The starting design is a 74-residue minibinder that lays a strand and two helices against its target, a MoaD/ThiS family protein from a Thermoprotei archaeon.

Target sequence: MRWGMPLRIRVRYLGVLRDYLGVFEDVLEFDDGDYSIKDVLEAIRDIRPKYRRIESMLPMVWVYLNGKQVLPLSKVKVSDGDEVALMPTLHEGG

Starting binder sequence: HHVRLLSSAAGGPAPDELNEAPYRRFLRRLARMIARFLRAVERGEAEGYPAQLRTPEFVEYAKRLYREILRALQ

Folding the sequences together gives this model.
Amino acid sequence: MRWGMPLRIRVRYLGVLRDYLGVFEDVLEFDDGDYSIKDVLEAIRDIRPKYRRIESMLPMVWVYLNGKQVLPLSKVKVSDGDEVALMPTLHEGG
Amino acid sequence: HHVRLLSSAAGGPAPDELNEAPYRRFLRRLARMIARFLRAVERGEAEGYPAQLRTPEFVEYAKRLYREILRALQ
């Protein structure tokens, strides 16, 4: 029996990740529970085989929770309606 | 079961359903980005990059990754 409300997380993909995946946003729905940024990133890996394929080649990805930078392995909890943005740190410019 | 994809918003043309072109294009872009970074480090001009990327450990990792990418591209 499910008692609580699902959590909906909006994931935004930036830079080469956006171009490679061909998408700029996924809306993920988690069953009720306690989830962290780490859990969100693991879910992306499970849901997006293309992301999983290149994940190890993205040596530094900036992760933003509602516009504030967090560490990818952060224990920071996510809440319903949160936005998680992924931006690879290497630039083509420069 | 515990997480599902509700919706997606496309970032451009629909992805090719079959081929390796998007993956190889990604590899070429990544190689160019890494090469520019490594050149900047070699010339002492890397101050525009985040400090986390300028560590010796990341530089060595980037060199290995660059070589792996070039091998994959042939």

The binder's strand pairs with the edge of a target strand spanning F24 to F30. Its first helix sets Y23, F26, L27 and L30 against a largely hydrophobic patch formed by target V16, Y20, I54, M57 and L58, with salt bridges from binder E20 and R29 on either side. The far end of that helix meets the target's tail, L90 to E92, while the second helix lies over target S56 to P59.

All structures and changes in binding described here are computed predictions, with no measurement to confirm them. Each step mutates the template, meaning the best design so far, and is judged against it.

## Step 1: E20R

With E20R, in the first helix, predicted binding is far weaker. Binder E20 forms a salt bridge with target R53, and the arginine variant cannot be placed reliably on the target. The likely cause is that reversing the charge turns an attractive pair into a repulsive one. The template keeps E20.

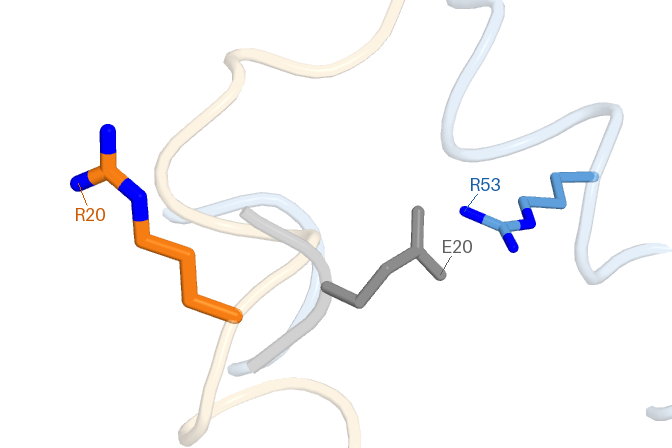
E20R beside target R53, with the variant overlaid on the template's pose; the old side chain is gray, the new one orange and target residues blue. Each close-up shows one of several predicted models, with close polar atoms joined by dashes; the text counts only contacts that most of the models share.

## Step 2: S8T

The strand mutation S8T leaves predicted affinity about the same. Threonine retains a hydroxyl and, like serine, hydrogen bonds to target D26 and R48. The slightly larger side chain also rests against target V23, but this brings no evident benefit, and S8 stays.

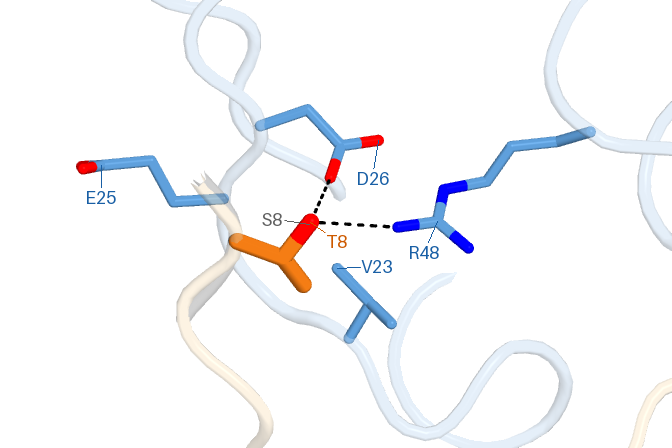
S8T among target V23, E25, D26 and R48.

## Step 3: H1Q

H1Q, at the binder's N-terminus, is level with the template by the score. The histidine has no lasting partner, and glutamine only grazes target D31. Elsewhere, binder H2, R36 and Y49 gain contacts with target Y35, G93 and H91, respectively, apparently without net effect. The mutation is not retained.

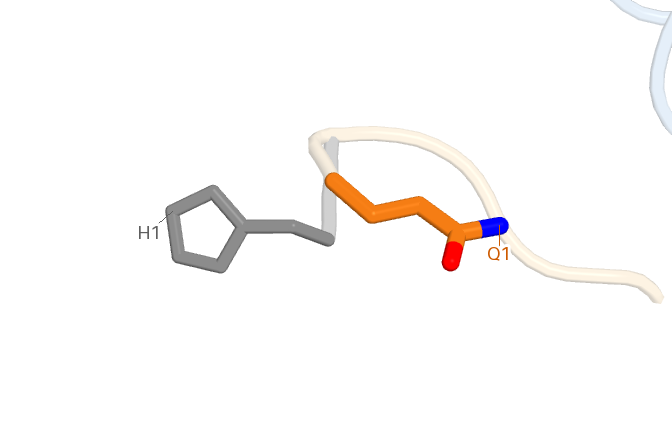
H1Q, with no target residue near enough to be shown.

## Step 4: R32Y

Predicted binding is essentially unchanged by R32Y in the first helix. Binder R32 only brushes target E92, and tyrosine makes no persistent contact, so the charge here seems to contribute little. Binder L65 also loses its contact with target P59 at no apparent cost. The template remains as it is.

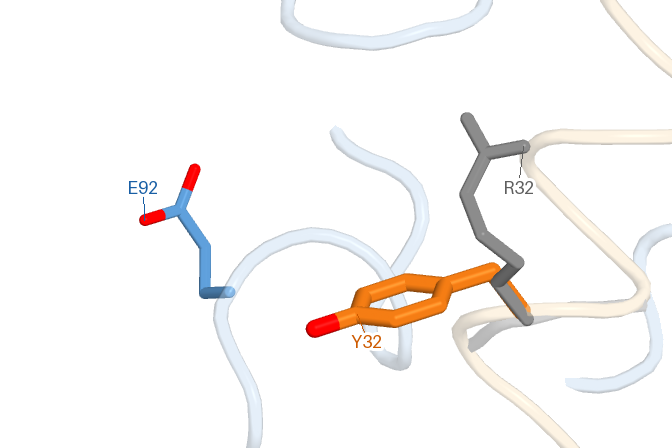
R32Y near target E92.

## Step 5: Y23N

The modelled interface deteriorates sharply with Y23N. In the template, this first-helix tyrosine lies against target Y20, R53 and I54, whereas the variant has no dependable binding arrangement. Asparagine is small and polar, and probably cannot replace the broad surface that an aromatic ring offers these side chains. Y23 is kept.

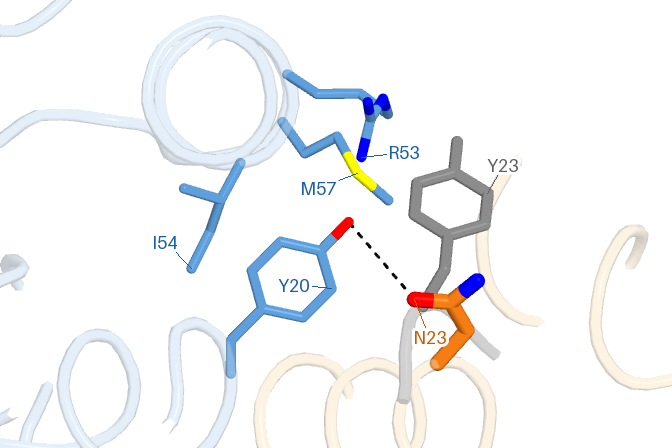
Y23N with target Y20, R53, I54 and M57.

## Step 6: A10I, F26L and R29P

When A10I, F26L and R29P are made together, predicted affinity falls steeply. Binder A10 only skims target G22 to F24, but the two helix positions are well engaged. Binder F26 nestles among target V16, Y20, I54 and L58, and binder R29 contacts target V16 while forming salt bridges with target D19 and E92.

The variant's position on the target is uncertain. Leucine may underfill the hydrophobic site, while proline removes the charge and, lacking a backbone amide hydrogen, may disrupt the helix. No single mutation can be blamed, and all three are discarded.

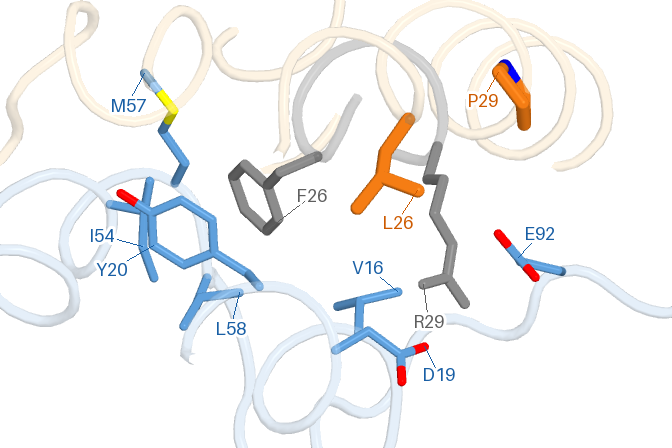
F26L and R29P overlaid on the template's pose, with target V16, D19, Y20, I54, L58 and E92.

## Step 7: F58Q

F58Q, in the second helix, makes no appreciable difference to predicted binding. The phenylalanine rests on target P59, while glutamine only just reaches target P59 and M60. Unlike the ring at binder position 23, this one appears dispensable in the present template. With nothing gained, F58 stays.

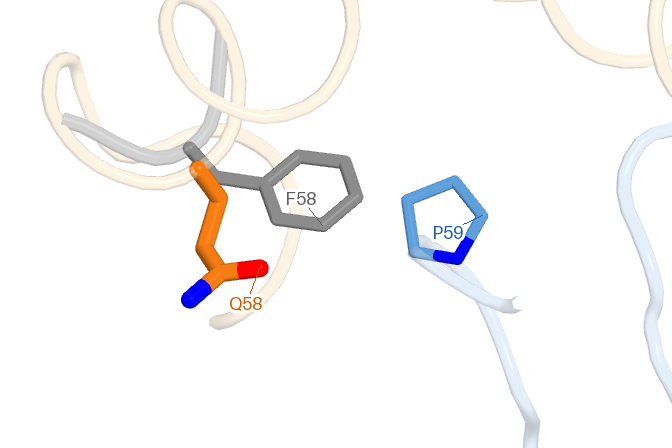
F58Q beside target P59, with the old binder overlaid on the new pose.

## Step 8: H1R, L53I and Y61A

The combination of H1R, L53I and Y61A ties with the template by the score. The new terminal arginine makes only glancing contact with target D46. In the loop between the helices, binder position 53 gives up its packing against target M60 for light contact with target W62, T89 and L90. Alanine at binder position 61 loses both the tyrosine's hydrogen bond to the backbone of target S56 and its contact with target P59.

Gains elsewhere may offset these losses: binder P15 meets target V23, binder L18 meets target P49, and binder D16 forms a salt bridge with target R48. None of the mutations is carried forward.

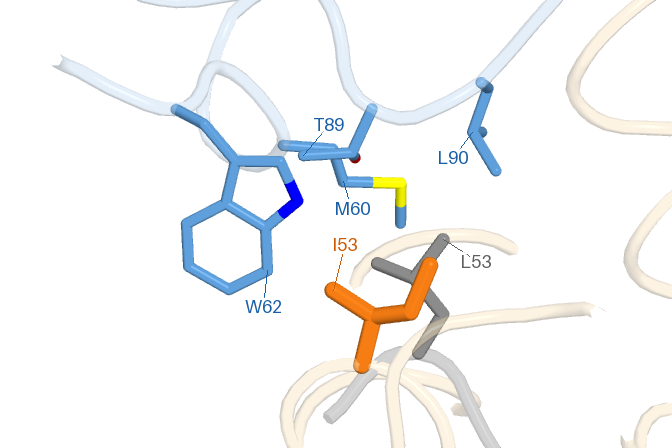
L53I among target M60, W62, T89 and L90.

## Step 9: H1K

Predicted affinity holds steady with H1K. Where histidine has no stable contact, lysine only brushes target D31 and forms no salt bridge. Together with the glutamine and arginine variants, this suggests that the binder's first residue is too loosely held to matter much. H1 remains.

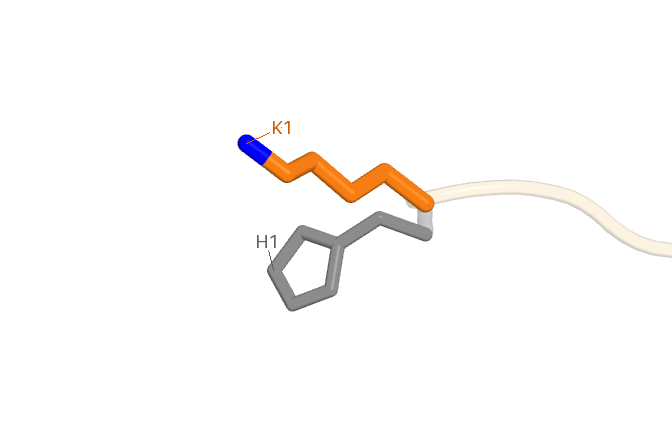
H1K, with no target residue within drawing range.

## Step 10: G11D

With G11D, in the loop after the strand, predicted affinity rises. Glycine offers a backbone hydrogen bond to target G22. Aspartate preserves that bond and adds a salt bridge with target R18. The gain most likely comes from giving this positive residue an acidic partner without disturbing the backbone pairing. G11D enters the template.

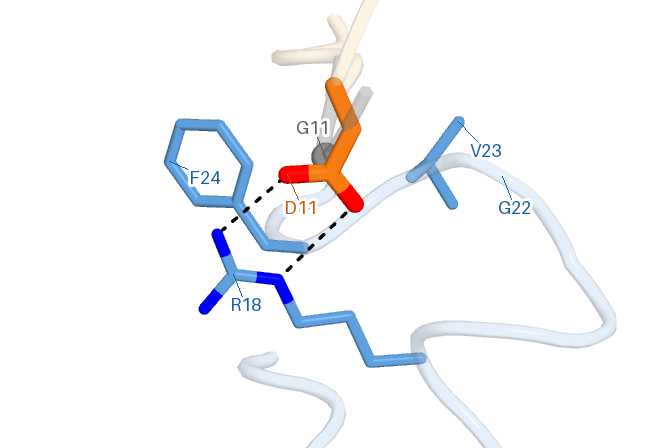
G11D with target R18, G22, V23 and F24.

## Step 11: M33I, L65K and E68K

The modelled interface improves when M33I, L65K and E68K are combined. In the first helix, isoleucine covers target L90, H91 and E92, as methionine does. In the second, binder L65 touches target M57, whereas lysine extends along target S56, M57 and L58 and hydrogen bonds to the backbone of target S56. Binder position 68, unengaged as glutamate, now hydrogen bonds to target S56 and leans on target M57.

Lysine plausibly suits this surface because its hydrocarbon stem can cover nonpolar groups while its amine reaches an oxygen. Other contacts shift as well. Binder L30 gains target L58, and binder F58 gains target M60 and L90. Packing is lost between binder R29 and target D19 and between binder L53 and target M60, as is the hydrogen bond from binder Y61 to target S56. The contributions cannot be separated, and all three mutations join the template.

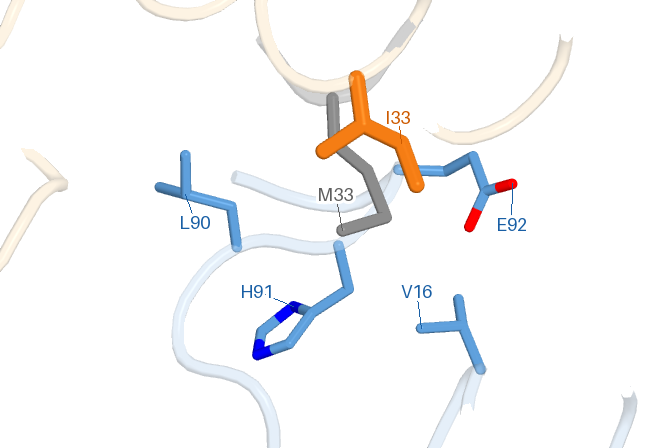
M33I with target V16, L90, H91 and E92.

## Step 12: H2N, K65S and I69N

H2N, K65S and I69N together leave the modelled interface about as good as before. Binder N2 keeps the backbone hydrogen bond to target D31 and also lies against that residue. Serine at binder position 65 replaces the lysine's contacts with a hydrogen bond to the backbone of target L58. Binder N69 scarcely reaches target M57, which isoleucine covers, and binder K68 loses its hold on target S56 and M57.

New contacts from binder L30, L53 and Y61 to target P59, W62 and M60, respectively, may compensate. The region seems to admit more than one arrangement, and the template is unchanged.

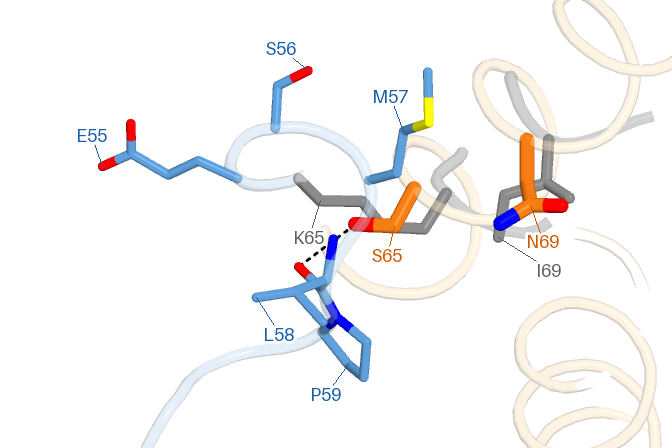
K65S and I69N alongside target E55 to P59.

## Step 13: Y23F, F26Y and I33F

The variant carrying Y23F, F26Y and I33F is far inferior by the score, and no trustworthy placement emerges for it. All three sites lie in the first helix. Binder Y23, against target R53 and I54, loses its hydroxyl. Binder F26 gains one among target V16, Y20, I54 and L58, where burying a polar group could be costly. Binder I33 becomes a bulky ring that might crowd target L90 to E92. Any of these could be responsible, and the set is dropped.

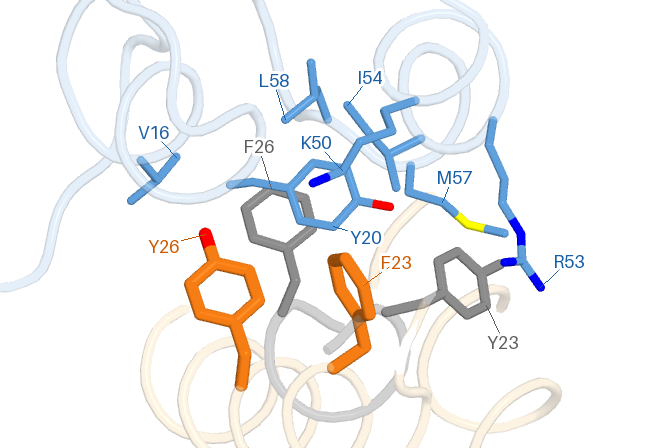
F26Y and Y23F overlaid on the template's pose, with target V16, Y20, R53, I54, M57 and L58.

## Step 14: P22D

Predicted binding is stronger with P22D, near the start of the first helix. Both proline and aspartate make only marginal contact with target Y20, so the local contacts do not explain the result. Further away, binder H2 gains target Y35 and binder D11 gains target F24, while binder K65 no longer packs against target S56. Aspartate is generally well suited to the beginning of a helix, so an indirect effect is possible but unproven. P22D is carried forward.

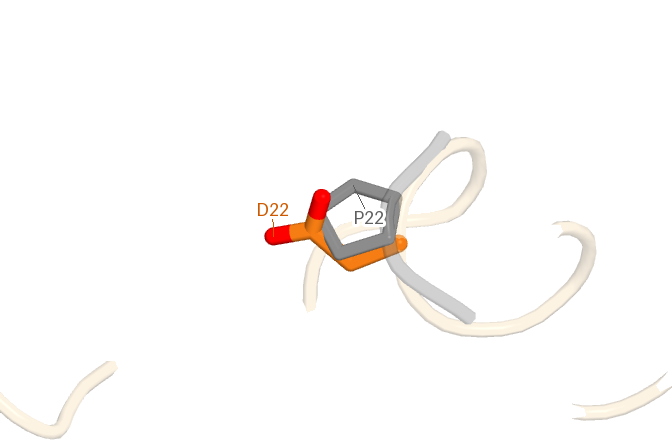
P22D, with no target residue close enough to appear.

## Step 15: H2Y, A9W and D11Q

Predicted affinity neither rises nor falls appreciably with H2Y, A9W and D11Q. Binder Y2 still lies against target F30 and Y35 and keeps the backbone bond to target D31, though it no longer packs there. Binder W9 repeats alanine's contacts with target F24 and E25. Binder Q11 stays against target F24 and bonded to target G22, but loses the salt bridge with target R18. Binder R29 also stops packing against target E92.

Given step 10, losing the bridge might be expected to carry a cost. The larger side chains may compensate, although the contacts do not establish this. The template is retained.

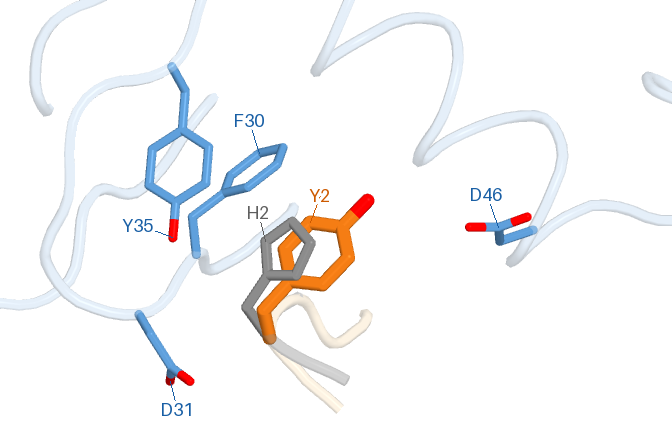
H2Y with target F30, D31, Y35 and D46.

## Step 16: P15G

After P15G, in the loop leading to the first helix, predicted binding is much the same. Proline rests on target V23, whereas glycine only grazes target L21 and K50, and binder D11 loses its contact with target F24. Neither lost contact appears essential, and the mutation is not adopted.

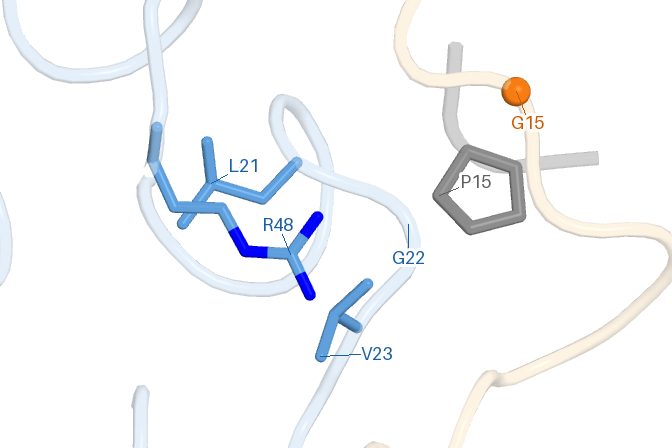
P15G with target L21, G22, V23 and R48.

## The resulting design

The best design is the template established in step 14, which carries G11D, P22D, M33I, L65K and E68K. It is far superior to the starting design by the score, and its interface is predicted with confidence.

Final binder sequence: HHVRLLSSAADGPAPDELNEADYRRFLRRLARIIARFLRAVERGEAEGYPAQLRTPEFVEYAKRKYRKILRALQ

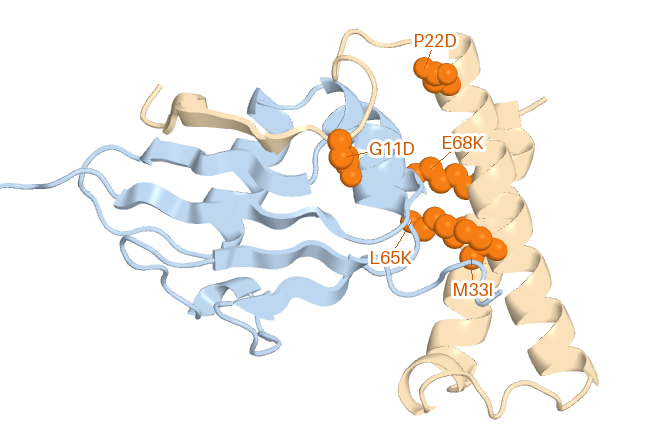
The final complex, with the target in pale blue, the binder in pale orange and the side chains that differ from the start as orange spheres.

## What the target wants from a binder

The predictions favor a strand paired with the target's exposed strand edge, together with a helix covering the patch around target V16, Y20, I54 and M57. The strand pairing persists in the final design, and either serine or threonine at binder position 8 serves target D26 and R48. On the helix, the clearest preferences are an acidic residue at binder position 20, facing target R53, and a large ring such as tyrosine at position 23. Binder F26 in the hydrophobic site and R29 between target D19 and E92 also seem worth preserving, although both are altered only in combination.

Around this core, the predictions favor aspartate at binder position 11, opposite target R18, and at position 22, for less clear reasons. As a group, they also favor binder I33 against the target's tail and binder K65 and K68 beside target S56 and M57. Binder positions 1, 15, 32 and 58 tolerate the substitutions tried but gain nothing from them.

The changes to avoid cluster on the first helix's binding face: a positive charge at position 20, a small polar residue at position 23 and, less certainly, proline at position 29, a smaller or more polar side chain at position 26, or a bulky ring at position 33.